The site on this proteinase inhibitor propeptide from Sphaerosporella brunnea poses a mixed chemical problem. Its strands and loops present hydrophobic side chains beside polar groups, acids and exposed backbone, so a binder has to cover greasy surface without burying polar atoms unpaired.

Target sequence: MKFPTLALALLAAAPSALATEKLYIVTFSNETPNSEVVAARDHLARNGCKITHEYTLIKGFAATCPEATMADYQVSAQSNKYKPTVEEDQVVTIWNGGSS

Starting design, a 90-residue minibinder: SRELVAAIARRIEEEINSGRFSPRARRILRMMLEIVRDNPGYSVEEMYDVVMEFKDFSRLQKRVLGEKYKEDYERLLSVLDDFEEMVESQ

The structures are computed, and every outcome rests on a prediction of the interface, not on a measured affinity. Each step modifies the running best, initially the starting design, and is compared with it.

At the start, the binder's helix 3 runs across target L23, I25, H53 and the loop from Y55 to I58. Helix 2 adds polar contacts with target T27, N30, T85 and E87.

## Step 1: R27H, F57W, R63A

This combination greatly impairs predicted binding and is set aside. Binder R27, in helix 2, had hydrogen-bonded to target T27 and T85, while F57, in helix 3, lay against target I25, T27, Y55 and I58. Binder R63 had no steady partner. Histidine may be too short to replace arginine, or tryptophan too bulky for its space, but the variant has no reliable pose to examine.

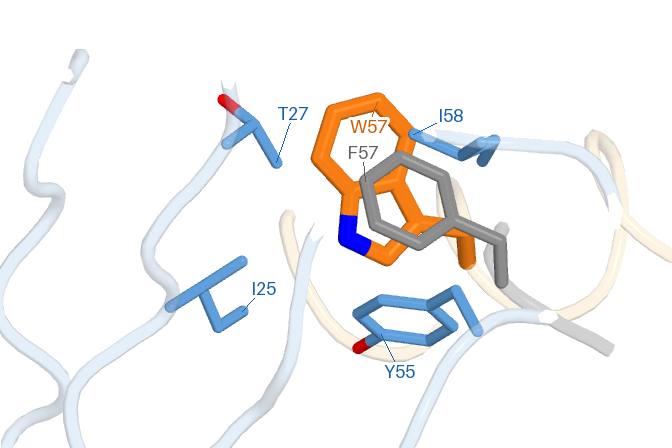
F57W beside target I25, T27, Y55 and I58, with the old side chain gray, the new one orange and the target's residues blue. Throughout, dashed lines are the polar contacts of just the one model drawn; a bond that most other predictions lack is treated as absent in the text.

## Step 2: E34L, F57M, V64N, L65E

When these substitutions are modeled, the complex is strongly destabilized, and they are dropped. Leucine cannot make binder E34's hydrogen bond to target N30, and methionine removes the ring at 57. Asparagine puts an amide where binder V64 met target L23, I25 and D89, and L65E adds an acid next door. With no convincing placement of the binder, the causes cannot be separated.

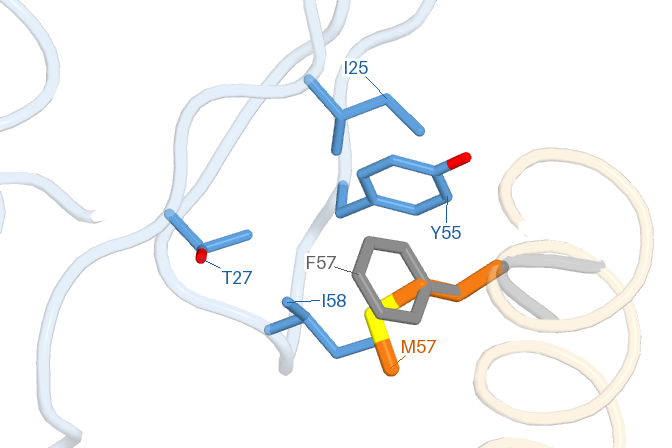
F57M, laid onto the earlier design's pose, with target I25, T27, Y55 and I58.

## Step 3: M31K, E34G, Q61V

If these substitutions are made, the binder is predicted to bind better, and the variant becomes the running best. In helix 2, K31 keeps methionine's contact with target I58 and adds hydrogen bonds to target N30 and the F28 backbone. Lysine plausibly suits this spot by pairing a greasy stem with a donor tip.

Binder G34 gives up the bond to target N30, and V61 still covers target I25 but loses the bond to E87. Elsewhere, binder D56 and L60 engage target Y55, while binder R27 releases target T27. The gain belongs to the set as a whole.

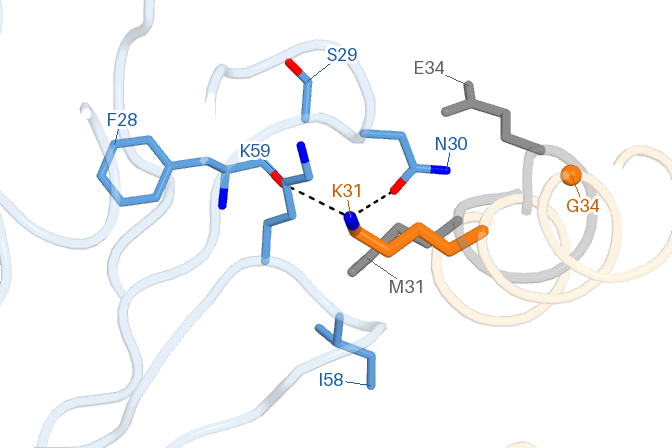
M31K and E34G with target F28, S29, N30, I58 and K59.

## Step 4: L60M, L65I

The L60M, L65I variant loses predicted affinity and is not kept. In helix 3, L60 had rested on target I25, H53 and Y55, whereas methionine only grazes target T52 and Y55. Binder D56 also loses its hold on target Y55. Position 65 merely trades faint contacts with target E87 and Q90 for one with D89, so the looser fit around 60 is the likelier cause.

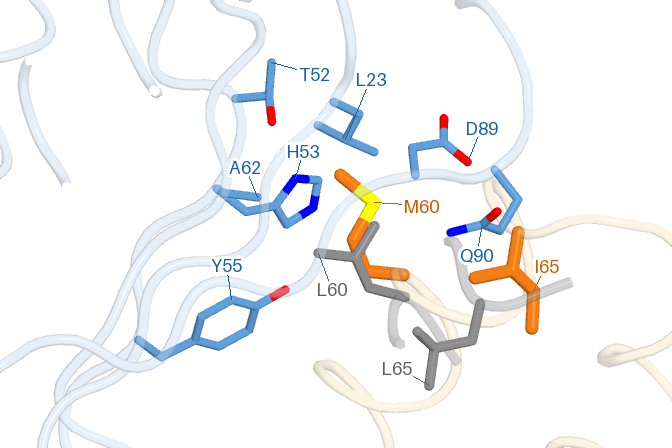
L60M and L65I with target L23, T52, H53, Y55, A62, D89 and Q90.

## Step 5: E53R, R63F, V64A

The binder bearing these helix 3 substitutions falls far short of the running best in the prediction, finds no clear pose and is discarded. Binder E53 had nestled against the target's Y55 to I58 loop, hydrogen-bonding to the backbone of T56, L57 and I58. A carboxylate can accept bonds from backbone amides, which arginine's side chain cannot. Alanine also offers target L23 and I25 less surface than valine, and R63F adds bulk near L23, so several explanations remain.

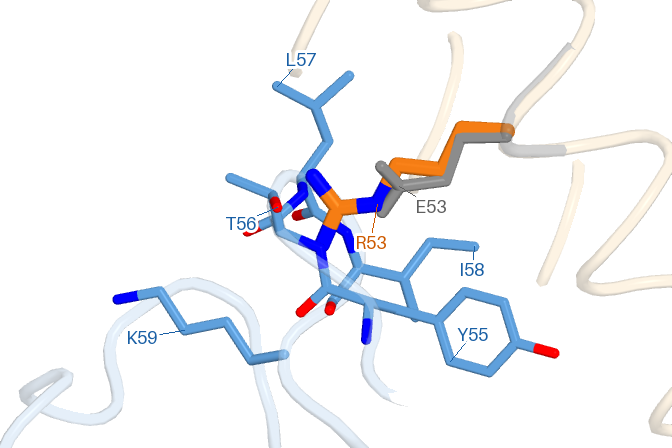
E53R, laid onto the earlier design's pose, with target Y55, T56, L57, I58 and K59.

## Step 6: F57H

Modeled on its own, F57H helps binding and is carried forward. Histidine gives up phenylalanine's contacts with target I25 and T27, stays against Y55 and I58, and adds a hydrogen bond to Y55. A compact polar ring seems to suit this partly polar patch.

Other contacts shift too. Binder V64 gains a backbone-to-backbone bond with target Q90, K31 loses its contact with target I58 and a bond to N30, and D56 loses its bond to target Y55.

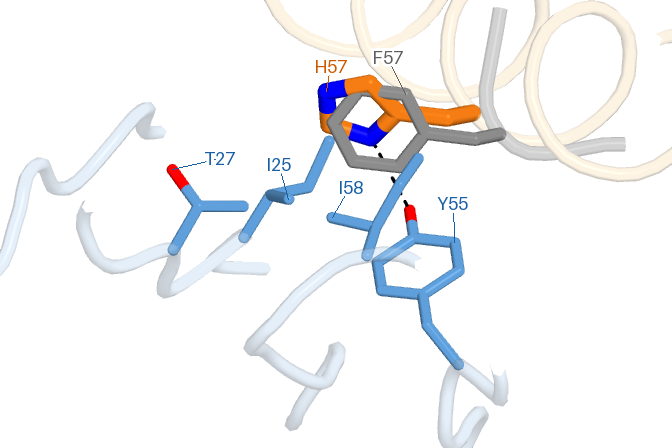
F57H with target I25, T27, Y55 and I58.

## Step 7: H57T

H57T sharply impairs predicted binding, so histidine stays. The binder no longer settles into a dependable pose. Threonine can hydrogen-bond, but it is short, branched and less comfortable in a helix, and it probably cannot span the space between target Y55 and I58. Polarity alone is not enough here.

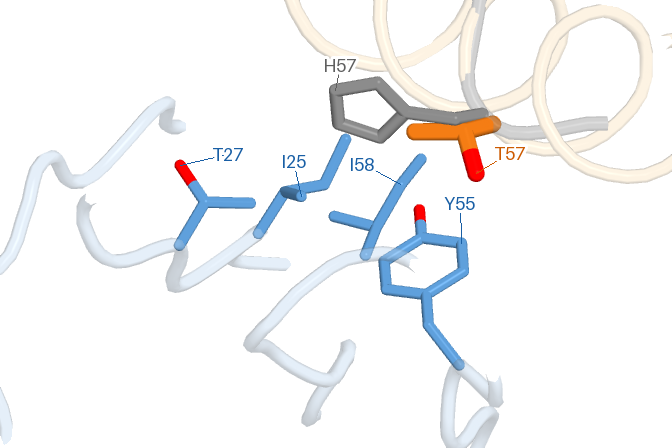
H57T, laid onto the earlier design's pose, with target I25, T27, Y55 and I58.

## Step 8: R24T, Y42Q, F54L, L65E

When this set is modeled, the complex is severely destabilized, and none of it is retained. R24T removes helix 2's salt bridge to target E87, while L65E brings a negative charge near target E87 and E88. F54L shrinks the side chain covering target I58, and Y42Q alters a loop residue that only brushed target L57. Poorer charge matching is plausible, though no trustworthy pose confirms it.

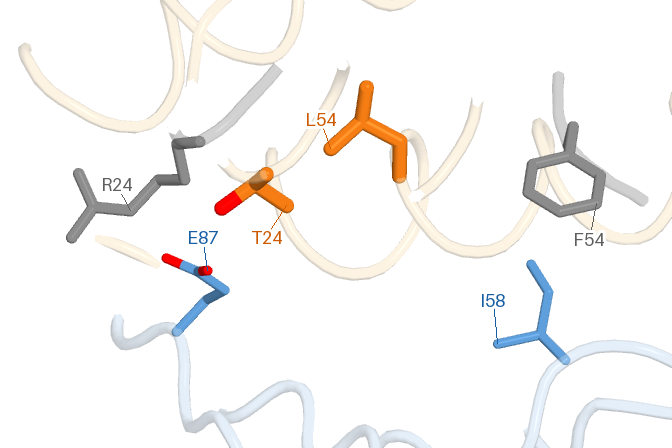
R24T and F54L, laid onto the earlier design's pose, with target I58 and E87.

## Step 9: E53D, L60E

With these helix 3 substitutions, the binder is expected to bind much worse, and the running best stands. Aspartate keeps the charge at 53 but is a carbon shorter, so it may not reach the target's loop backbone. Glutamate at 60 replaces a leucine that covered hydrophobic target I25. Either could explain why the model cannot place the binder with confidence.

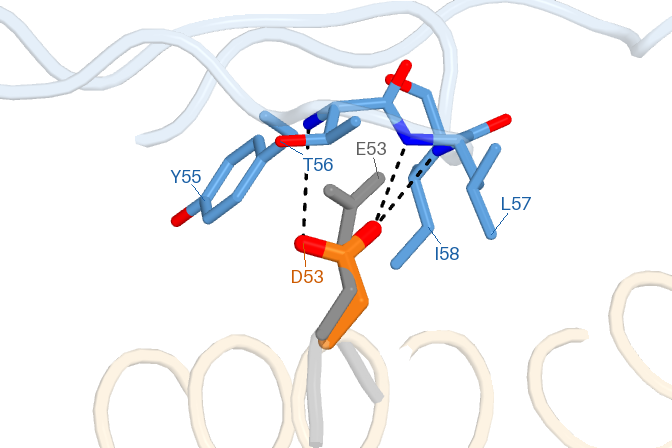
E53D with target Y55, T56, L57 and I58.

## Step 10: I35F, Y42M, V64N, L65T

This variant loses much of its predicted affinity, has no well-defined pose and is rejected. Binder I35, in helix 2, and Y42, more lightly, had touched target L57, where phenylalanine may crowd. Binder V64 had met target L23, I25 and E88 and bonded to the Q90 backbone, with L65 at the fringe. As in step 2, asparagine looks ill matched to L23 and I25, but it again has company.

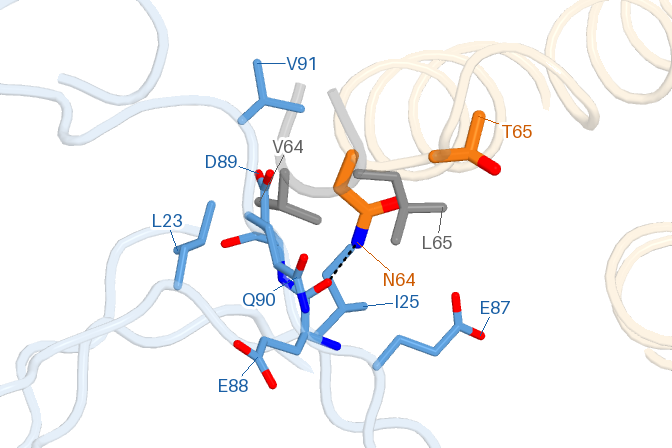
V64N and L65T with target L23, I25, E87, E88, D89, Q90 and V91.

## Step 11: I28T, V61Q

The binder bearing I28T and V61Q outperforms the running best in the prediction and replaces it. Glutamine, back at 61, keeps the contact with target I25 and restores the hydrogen bond to E87, which valine cannot make. Position 28, in helix 2, has no steady target contact before or after. The restored bond is the visible explanation, although an indirect effect of I28T is possible.

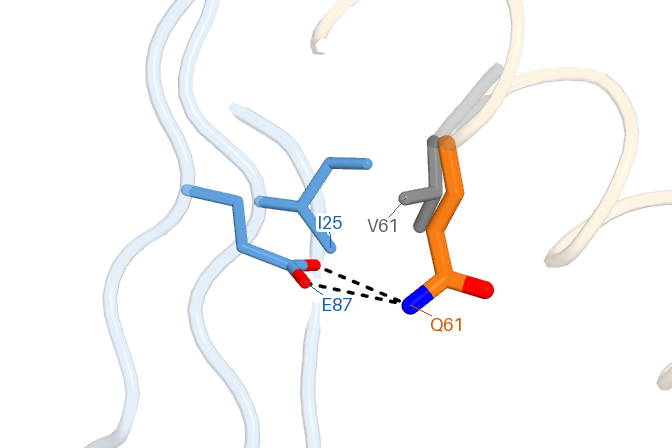
V61Q with target I25 and E87.

## Step 12: R27M, E53N, F54Y

In the model, these substitutions hurt binding badly, leave the pose uncertain and go no further. Asparagine at 53 is shorter than glutamate and uncharged, probably a poor partner for the target's loop backbone. F54Y adds a hydroxyl near hydrophobic target I58, and R27M removes a charge that was by now only skimming target T85. Suspicion falls on position 53, without proof.

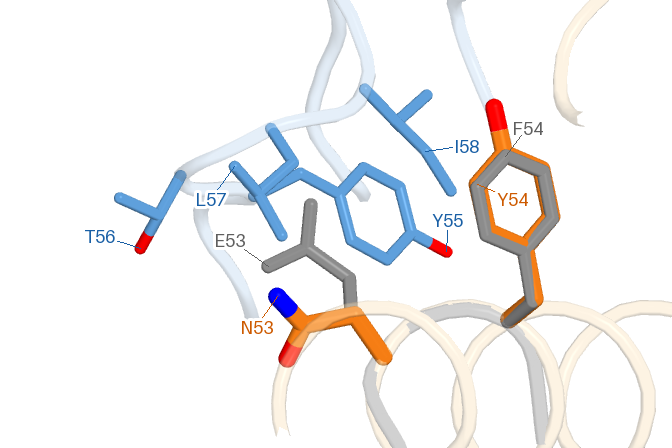
E53N and F54Y, laid onto the earlier design's pose, with target Y55, T56, L57 and I58.

## Step 13: I35V, H57Y

This pair greatly impairs predicted binding and is not adopted. Binder Y57 lies against target T27, Y55 and I58 but lacks histidine's hydrogen bond to Y55, and the smaller V35 hardly reaches target L57. Binder D56 meanwhile gains a bond to target Y55, and L60 a contact with H53. The losses may matter, but the contacts do not explain so large a fall.

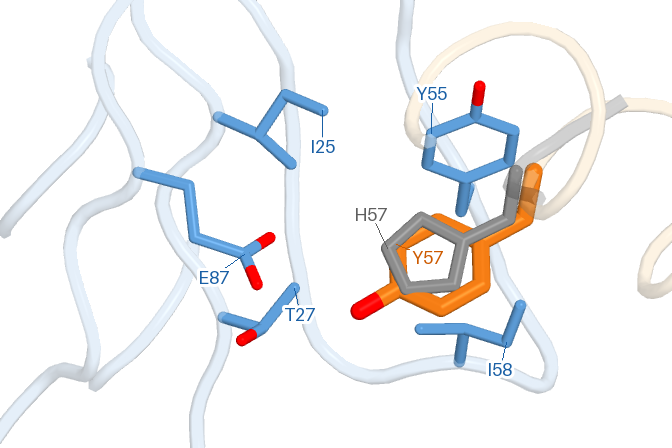
H57Y with target I25, T27, Y55, I58 and E87.

## Step 14: R30N, E53R, V64L

When these substitutions are modeled, the complex is heavily destabilized, so the running best is unchanged. Binder R30, in helix 2, had only a glancing contact with target N30. E53R again puts a positive charge where the target's loop backbone held a carboxylate, and V64L enlarges a side chain already against target L23, I25, E87 and E88. No credible pose emerges, echoing step 5.

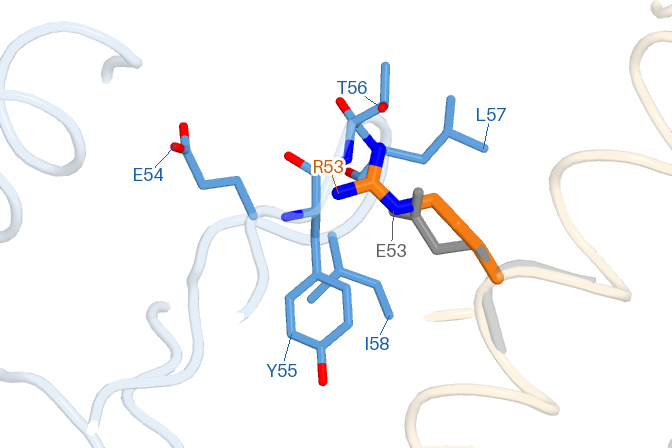
E53R, laid onto the earlier design's pose, with target E54, Y55, T56, L57 and I58.

## Step 15: L65I

If L65I is made, the binder is predicted to bind about equally well, and leucine is retained. At this edge of helix 3, a contact with target E87 gives way to a faint one with Q90, apparently at little cost. This points toward L60M as the trouble in step 4, though the background has since changed.

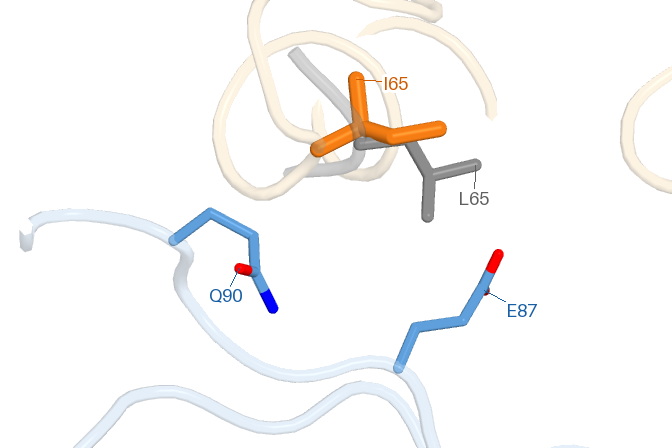
L65I with target E87 and Q90.

## Step 16: K31M, L60R, R63K, F83M

This variant gains predicted affinity and becomes the running best. Binder R60 leaves target I25 to lie along H53 and Y55 and hydrogen-bond to H53. Arginine's flat, donor-rich tip may suit these rings in a way methionine and glutamate do not.

Binder M31 loses lysine's bond to the target F28 backbone but keeps a backbone bond with N30. Neither K63 nor M83, in helix 4, steadily touches the target. Binder R27 also regains its bonds to target T27 and T85, so the credit cannot go to R60 alone.

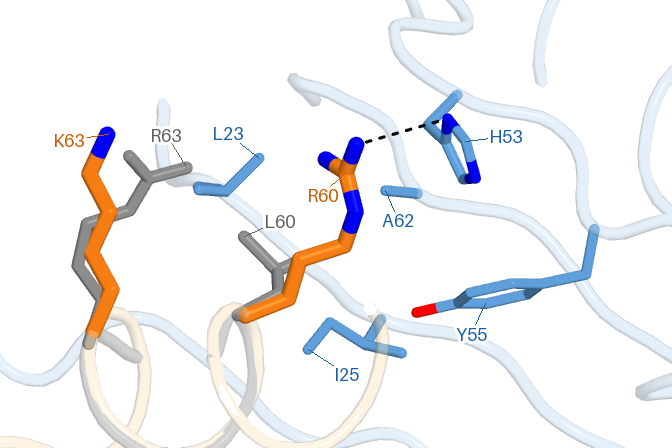
L60R and R63K with target L23, I25, H53, Y55 and A62.

## The resulting design

The step 16 design is the best overall, with a confidently modeled interface and far better predicted binding than the start. It carries I28T, E34G, F57H, L60R, R63K and F83M, while positions 31 and 61 have returned to their original residues.

Final sequence: SRELVAAIARRIEEEINSGRFSPRARRTLRMMLGIVRDNPGYSVEEMYDVVMEFKDHSRRQKKVLGEKYKEDYERLLSVLDDMEEMVESQ

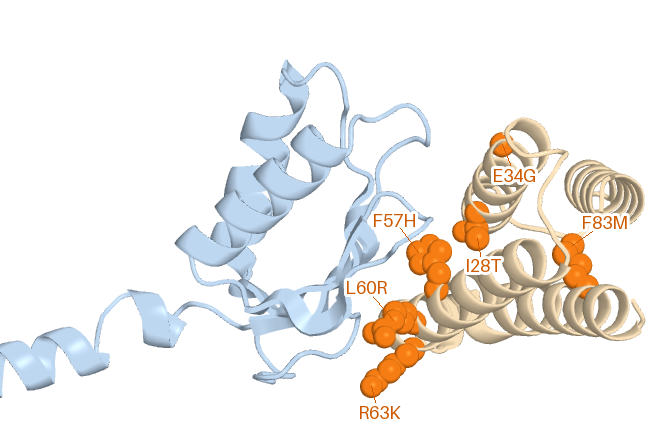
The whole final complex, with the target pale blue, the binder pale orange and side chains that differ from the start as orange spheres.

## What this target wants

The predictions favor glutamate at binder position 53, bonded to the backbone of target T56, L57 and I58. Every variant replacing it fares far worse, though each carries other substitutions. The cleanest evidence is at binder position 57, where histidine, pairing with target Y55, beats both phenylalanine and threonine.

Around these, the favored designs keep hydrophobic cover: binder V50 on target L57, F54 on I58, and V64 on L23 and I25. Long polar side chains complete the interface, with binder R24 and Q61 on target E87, R27 on T27 and T85, and R60 on H53 and Y55, supported by D56 on H53. Binder position 31 accommodates methionine or lysine, and 65 leucine or isoleucine.

The predictions argue against threonine at binder position 57. On the weaker evidence of combined substitutions, they also discourage shortening or reversing the acid at 53, larger rings or methionine at 57, methionine or glutamate at 60, replacing valine at 64, and an acid at 65 beside the target's own acidic residues.